User: The target is UPF0235 protein PCC7424_0673 from Gloeothece citriformis: MKIQVKVKPNAKHQKIEEAEDGSLIISLKSPPVEGKANQELIKLLAQKYRVTKSQISIQSGLSSRNKLIEILD

The starting antibody Fv is: VH: EVQLVQSGAEVKKPGASVKVSCKASGYTFTDYYIHWVRQAPGQGLEWIGYISPDDGRTTYRRKFQGRVTMTADTSTSTVYMELSSLRSEDTAVYYCARDGDDEENRTSFAYWGQGTLVTVSS VL: DVQVTQSPSSLSASVGDRVTITCRSSQSVSDSDGKNFLSWYLHKPGKAPQLLIYEASKRASGVPDRFSGSGSGTDFTLTISSLQPEDFATYYCQQMWFLPFTFGQGTKVEIK

A model of the two together, with the target as the first chain:
């Protein structure tokens, strides 16, 4: 399953919003330091989809706020 | 200054394993991914995968999945790449590289280790 | 996998020549904000690769201004405005947008 995600770092609260096109807008508390924001993102998505962190893959946009996420079987 | 210093050259037989080290200095080790790239003789550069030293999470190129293992030791600021079931086509110079020049420029490999020649021969 | 194809595979040139190398990706390597995840490297035998250009057009620190990059989306160009003897090397473009990250096959620049 593939999901388009736009990340908003430095947010006061974590938040997941679903856009009309099925993409997600995800607010993260972590600073835009890539490792930390990506780590928080993966944890949040693993929780949302009830999968392990190793099943969450950043397929494109590793260093971008605009990411394509793949959930592996 | 940012430095990546790799372990020395290795000669291995087919079927063996090799473990290459990459010691990082001059920056906060856990803030940046370490990637591995290789070049076989007469070939171009090939990306292998990366590790996040912060939590040990790895991503590998599919062709290496099941044969490669990357680990990080934060106490020594060192990343390891182990490649198992070696074949002659694994003969290459192996490089570690840090992504980016700073937090805003993580779109490239600005810093590279000196390379480690791994020779696989019968 | 996103294929990244360089042209030419090799060339011979004289000191002072203008050299142009192209890189084409099979898919756009730009994010929705227009940032291009395309880099250029110089590689000499026995040395580590050296970053020349990142984000299609930005020179890395310490890289001479005779090196410039241009392009967006799928089509990119590295230009050396006046080739110097130390520019004899193999040049690689690389995309860092899609997993797996991929390099072009390389362009060997030989001095006549």
């Amino acid at each position: 399953m593939k999901i388009q995600v736009k990340v908003k770092p430095n947010a006061k609260h974590q938040k997941i919003e679903e856009a009309e096109d099925g993409s997600l807008i995800i607010s993260l508390k972590s600073p835009p330091v890539e490792g930390k924001a990506n780590q928080e993102l993966i944890k949040l998505l693993a929780q949302k989809y009830r999968v392990t962190k190793s099943q969450i893959s950043i397929q494109s946009g590793l260093s971008s706020r605009n990411k394509l996420i793949e959930i592996l079987d | 200054e940012v430095q990546l210093v790799q372990s020395g050259a290795e000669v291995k037989k087919p079927g063996a394993s090799v473990k290459v080290s990459c010691k990082a200095s001059g920056y906060t080790f856990t803030d940046y991914y370490i990637h591995w790239v290789r070049q076989a003789p007469g070939q171009g550069l090939e990306w292998i995968g990366y590790i996040s030293p912060d939590d040990g999470r790895t991503t590998y190129r599919r062709k290496f999945q099941g044969r490669v293992t990357m680990t990080a030791d934060t106490s020594t600021s060192t990343v390891y790449m182990e490649l198992s079931s070696l074949r002659s086509e694994d003969t290459a110079v192996y490089y570690c590289a840090r992504d980016g020049d700073d937090e805003e420029n993580r779109t490239s490999f600005a810093y590279w280790g000196q390379g480690t020649l791994v020779t696989v021969s019968s | 996998d996103v294929q990244v194809t360089q042209s030419p595979s090799s060339l011979s040139a004289s000191v002072g020549d203008r050299v142009t190398i192209t890189c084409r990706s099979s898919q756009s390597v730009s994010d929705s904000d227009g940032k291009n995840f395309l880099s250029w490297y110089l590689h000499k035998p026995g040395k580590a690769p050296q970053l020349l250009i990142y984000e299609a057009s930005k020179r890395a620190s310490g890289v001479p201004d005779r090196f410039s990059g241009s392009g967006s989306g799928t089509d990119f160009t590295l230009t050396i405005s006046s080739l110097q003897p130390e520019d004899f090397a193999t040049y690689y473009c690389q995309q860092m947008w899609f997993l797996p990250f991929t390099f072009g096959q390389g362009t060997k620049v030989e001095i006549k």

Numbering is sequential along each chain, with H: and L: marking the heavy and light chains and target residues unprefixed.

Advisor: All structures and binding outcomes here are computed predictions, not measurements.

User: The first step is T to S at position H:107 with F to W at L:37. H:T107 grazes S63, and L:F37 rests against S63 and S64. True or false: this variant would outperform the starting template.

Advisor: False, they are predicted to tie, so the template stays. L:W37 covers the same serines, suggesting either ring serves, while H:S107 makes no lasting contact.

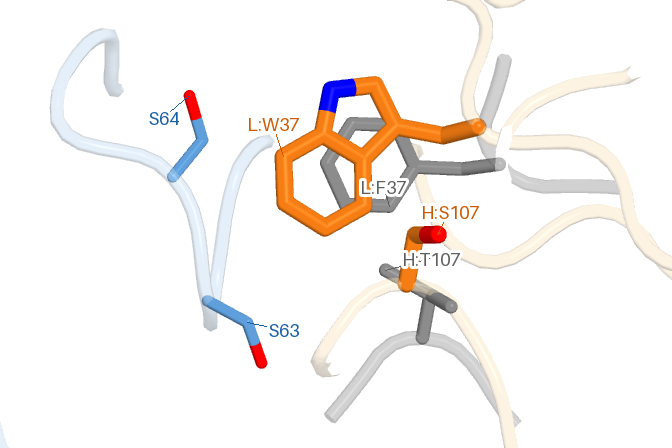
F to W at L:37 and T to S at H:107 near S63 and S64, with old side chains gray, new ones orange and target residues blue. Only one of the repeated predictions is pictured each time, with dashes for its possible hydrogen bonds; the description keeps to bonds found in a majority of the models.

User: Next come D to L at H:99, R to E at H:106, S to I at L:32 and F to Y at L:98. H:D99 lies near E34, which forms a salt bridge with H:R106; L:S32 hydrogen-bonds to N66, and L:F98 touches S60. Is the effect on affinity positive, negative or null?

Advisor: Negative, in the prediction. Both light-chain positions keep their partners, but H:E106 loses the salt bridge. Placing an acid near E34 may hurt, though no replacement is isolated.

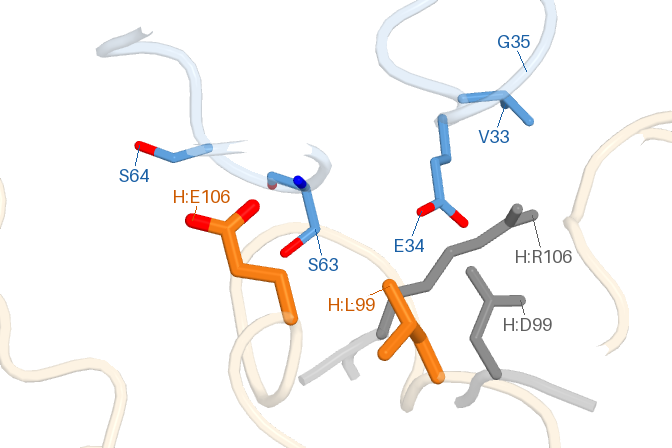
R to E at H:106 and D to L at H:99, near E34 and S63.

User: If F to T at L:98 replaced the ring lying against S60, would the complex be more or less stable?

Advisor: Far more stable in the prediction, and this becomes the template. L:T98 still touches S60 and adds hydrogen bonds to it and to the Q59 backbone. A short hydroxyl side chain probably suits this polar strand better than a ring.

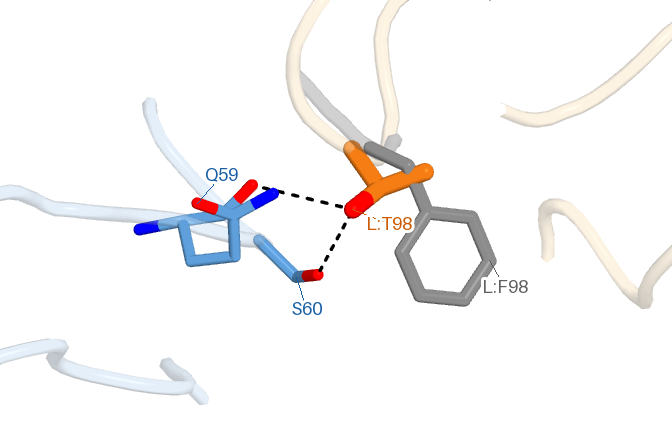
F to T at L:98, beside Q59 and S60.

User: What would you anticipate from D to S at H:102, which has no stable target contact?

Advisor: Essentially no change in predicted binding. Serine finds no partner either, which likely explains the tie.

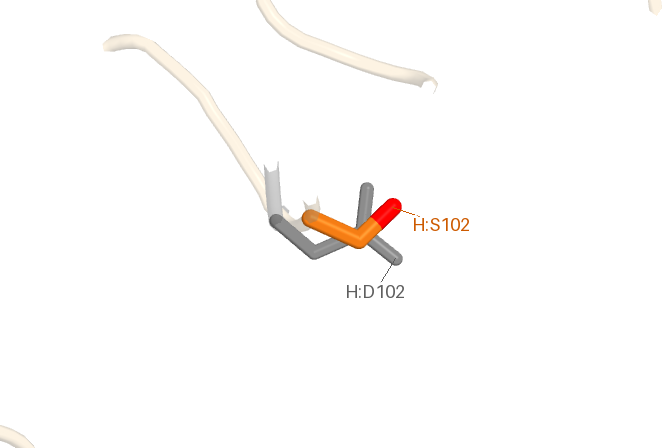
D to S at H:102, with no target residue nearby.

User: Take S to G at H:108, which lacks a regular partner, plus S to I at L:32, which bonds to N66. Does variant or template bind more strongly?

Advisor: Neither; their predictions look equivalent. H:G108 stays unengaged, and L:I32 trades the hydrogen bond for packing against N66, apparently an even exchange.

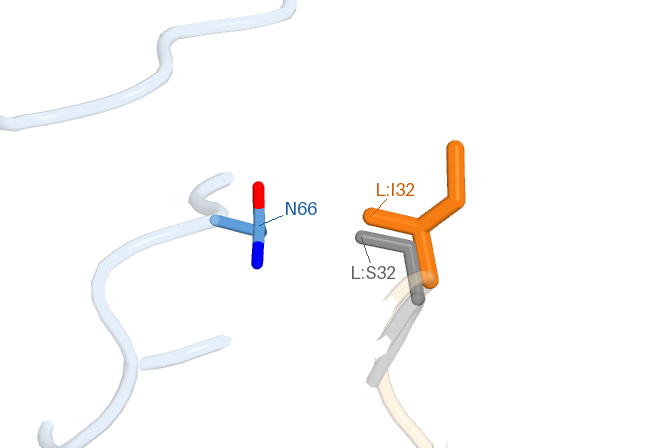
S to I at L:32, beside N66.

User: L:W97 lies against S60, G61 and S64, bonding backbone to backbone with G61. Does W to H there make the binder less effective?

Advisor: Yes, it is predicted to be far less effective. No reliable bound arrangement emerges, so contacts cannot explain the drop, though histidine may be too small for this surface.

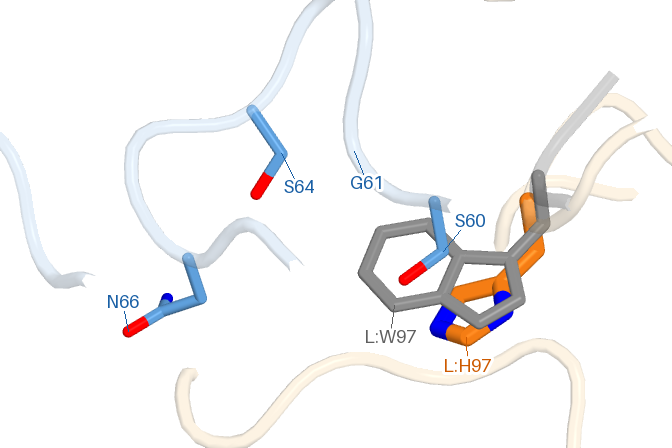
W to H at L:97, near S60, G61 and S64.

User: Consider D to N at H:31, D to S at H:54, D to L at H:99 and S to L at L:32. H:D31 touches the like-charged E34, H:D54 pairs with K36, H:D99 now lacks a steady partner, and L:S32 bonds to N66. True or false: this would outperform the template.

Advisor: True, it is predicted to bind better and becomes the template. H:N31 touches V33 and bonds backbone to backbone with G35, H:S54 hydrogen-bonds to Q39, H:L99 grazes E34 and S63, and L:L32 meets Q4 and N66. Less negative charge around E34 may help, but no single replacement can take the credit.

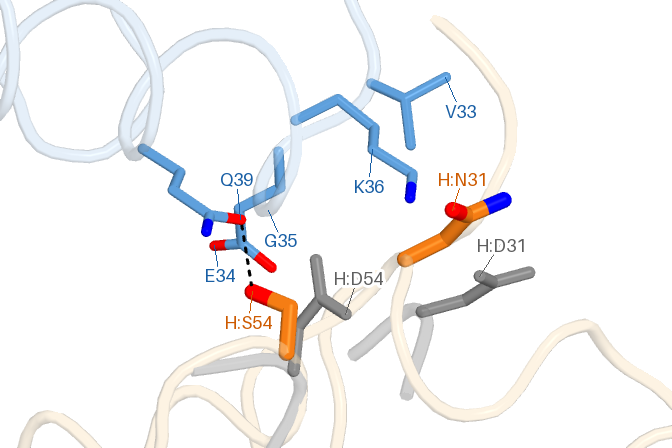
D to N at H:31 and D to S at H:54, near V33 through K36 and Q39.

User: H:N31 contacts V33 and G35. Is the effect of reverting it, N to D, positive, negative or null?

Advisor: Null, by prediction. H:D31 keeps both contacts, so this position alone probably does not account for the previous gain.

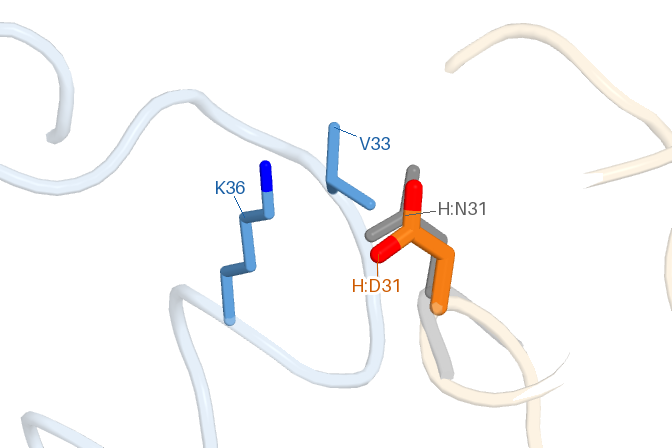
N to D at H:31, near V33 and K36.

User: Suppose L to H at H:99, which skims E34 and S63, joins L to T at L:99, which packs against Q59 and bonds to its backbone. Is the complex more or less stable?

Advisor: Less stable, as modelled. H:H99 gains a hydrogen bond to E34, while L:T99 keeps the backbone pairing but loses the packing. New polar bonds may not repay the loss of nonpolar surface, though either replacement could be responsible.

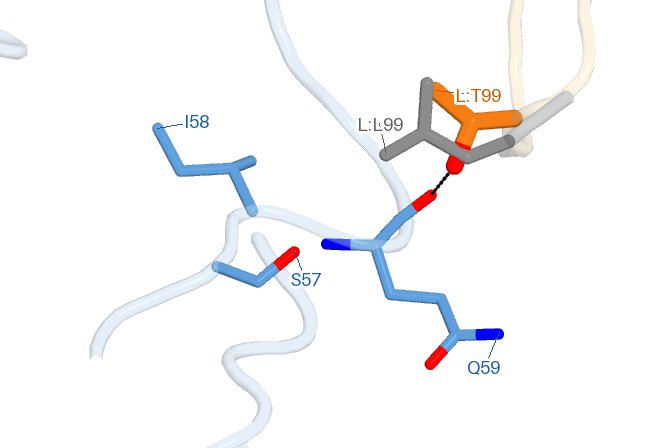
L to T at L:99, beside S57, I58 and Q59.

User: What would you anticipate from W to T at L:97, where the ring covers S60, G61 and S64?

Advisor: A large predicted decline. L:T97 preserves the G61 backbone bond but none of the packing, and L:T98 loses its bond to S60. The broad ring appears to supply what backbone bonds cannot.

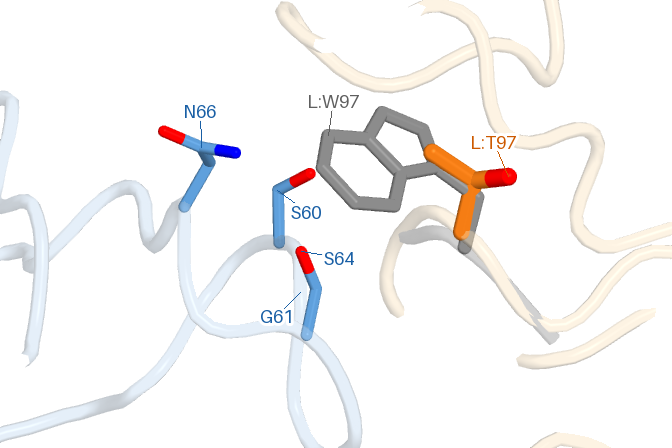
W to T at L:97, near S60, G61 and S64.

User: Rank N to Y at H:31, which contacts V33 and G35, against the template. Which binds more strongly?

Advisor: Neither, in the prediction. H:Y31 retains both contacts and also reaches K36. The G35 bond uses only backbone atoms, which may explain why asparagine, aspartate and tyrosine all serve.

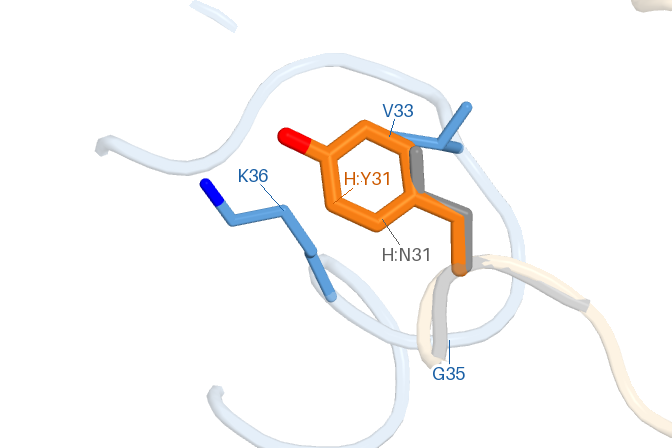
N to Y at H:31, near V33, G35 and K36.

User: H:Y33 touches E34 and L62 and hydrogen-bonds to N38; H:R57 touches I42 and bonds to the I56 backbone. Does Y to W at H:33 with R to E at H:57 make the binder less effective?

Advisor: Yes, computed binding is far weaker. H:W33 spreads over G35, N38, I42 and L62 but loses the N38 bond, and H:E57 shifts to K53 and S54. Losing the tyrosine hydroxyl is a plausible cause, but the new acid may contribute.

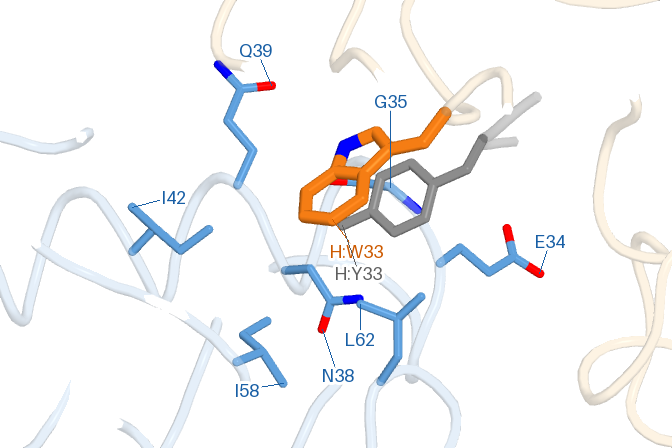
Y to W at H:33, near G35, N38, I42 and L62.

User: Now take L to Y at L:32, which touches Q4 and N66, with W to N at L:97, which covers S60, G61 and S64. True or false: this would outperform the template.

Advisor: False, it is expected to underperform badly. L:Y32 keeps its contacts and adds a bond to D21, while L:N97 bonds to S60 but loses the packing. As with the other replacements at L:97, the missing tryptophan is the likely cause.

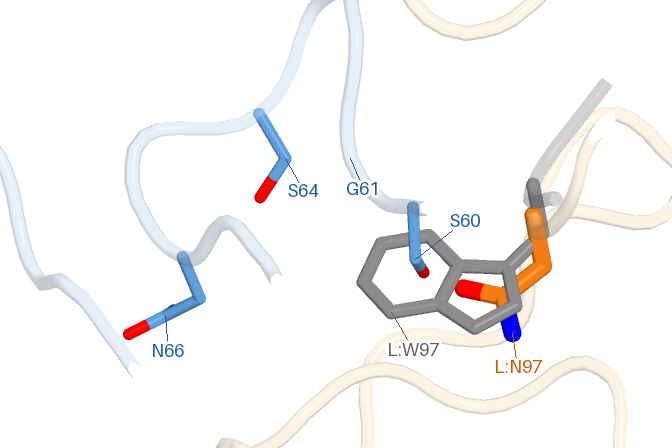
W to N at L:97, near S60, G61 and S64.

User: This step combines D to N at L:31, L to T at L:32, F to S at L:37 and T to S at L:98. The old residues contact, respectively, S64; Q4 and N66; S63 and S64; and Q59 and S60. Is the effect positive, negative or null?

Advisor: Strongly negative in the prediction, with no trustworthy placement from which to read contacts. Trimming several side chains may remove too much support along Q59 to N66.

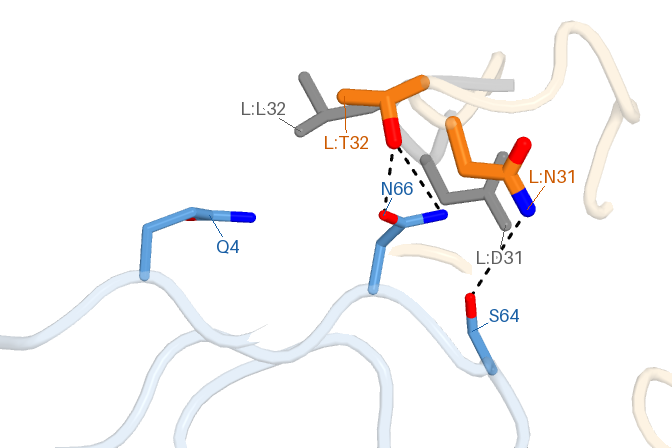
L to T at L:32 and D to N at L:31, near Q4, S64 and N66.

User: With T to Q at H:30, which only brushes G35, would the complex be more or less stable?

Advisor: About equally stable, as computed. H:Q30 also just brushes G35, suggesting a peripheral position.

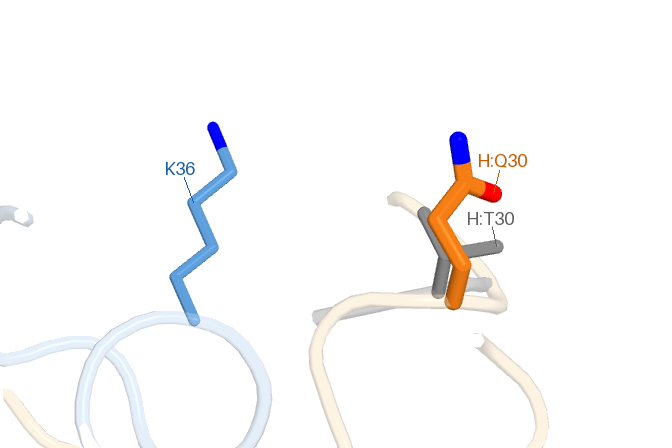
T to Q at H:30, near K36.

User: What would you anticipate from R to L at H:57 with N to D at H:105? H:R57 contacts I42 and the I56 backbone, while H:N105 has no consistent partner.

Advisor: A predicted improvement, making this the template. H:L57 settles against K53 and S54, and H:D105 remains unengaged. Leucine may suit the hydrocarbon stem of K53 while removing a nearby positive charge, although the two replacements are not separated.

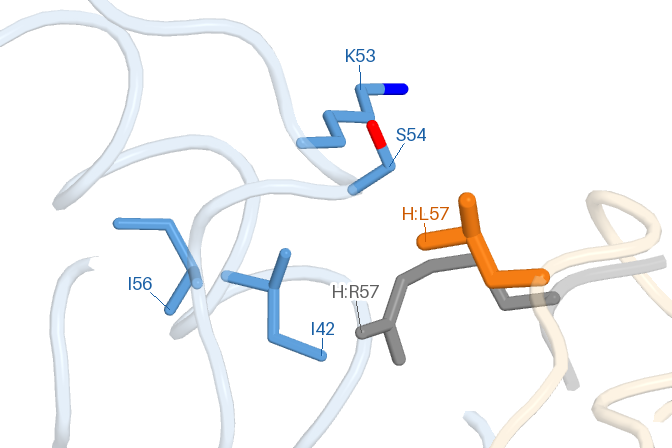
R to L at H:57, near I42, K53, S54 and I56.

User: Take T to Y at H:30, E to Y at H:103, D to E at L:33 and F to L at L:101. H:T30 brushes G35, H:E103 forms a salt bridge with R65, L:D33 hydrogen-bonds to N66, and L:F101 rests against L62. Does variant or template bind more strongly?

Advisor: The template, by a wide predicted margin. H:Y30 and L:L101 have no lasting partner, H:Y103 trades the salt bridge for contact with P32, and L:E33 only skims K6 and N66. H:Y33 also loses its bonds to E34 and N38. Any of these losses could contribute.

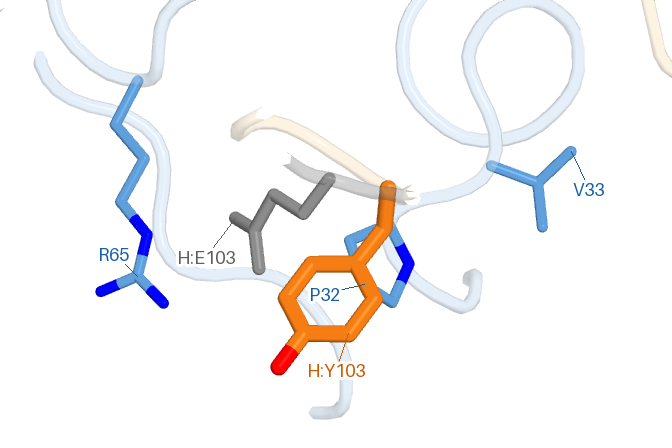
E to Y at H:103, near P32, V33 and R65.

User: Does L to S at L:32, now touching only N66, make the binder less effective?

Advisor: No, it is predicted to be about equally effective, so leucine stays. L:S32 restores the hydrogen bond to N66, which seems to accept either polar or nonpolar contact.

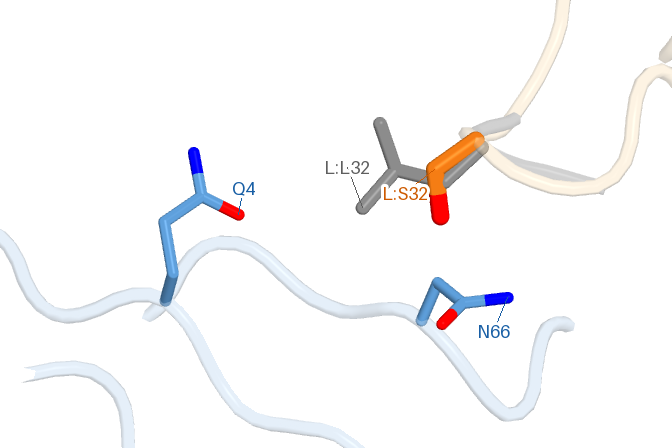
L to S at L:32, near Q4 and N66.

User: Which design is best overall?

Advisor: The last template, predicted to bind far better than the start. It carries H:N31, H:S54, H:L57, H:L99, H:D105, L:L32 and L:T98, and its sequence is: VH: EVQLVQSGAEVKKPGASVKVSCKASGYTFTNYYIHWVRQAPGQGLEWIGYISPSDGLTTYRRKFQGRVTMTADTSTSTVYMELSSLRSEDTAVYYCARLGDDEEDRTSFAYWGQGTLVTVSS VL: DVQVTQSPSSLSASVGDRVTITCRSSQSVSDLDGKNFLSWYLHKPGKAPQLLIYEASKRASGVPDRFSGSGSGTDFTLTISSLQPEDFATYYCQQMWTLPFTFGQGTKVEIK

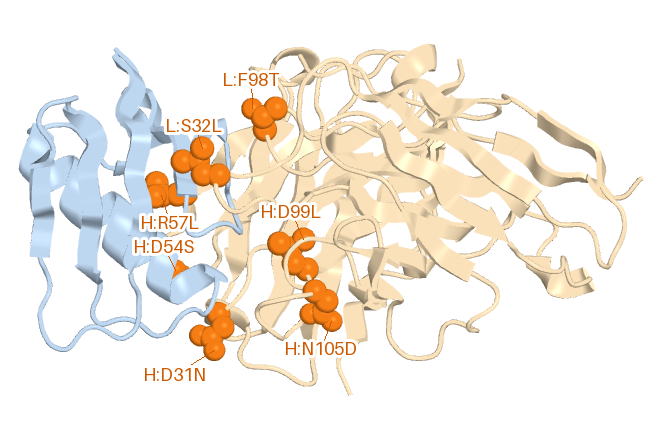
The whole final complex, with the target pale blue, the binder pale orange and side chains that differ from the start as orange spheres.

User: What does this target want from a binder?

Advisor: The predictions favor close coverage of Q59 to N66, above all by a broad tryptophan at L:97 and a small, hydrogen-bonding threonine at L:98. Evidence from combined replacements is less certain, but supports rings at L:37 and L:101, tyrosine at H:33 for N38 and L62, glutamate at H:103 for R65, serine at H:54 for Q39, and leucines at H:57, H:99 and L:99. H:30, H:31, H:102 and L:32 tolerate some variation. The predictions argue against shrinking L:97 and, more tentatively, against acids at H:57 or H:106 and trimming several light-chain contacts together.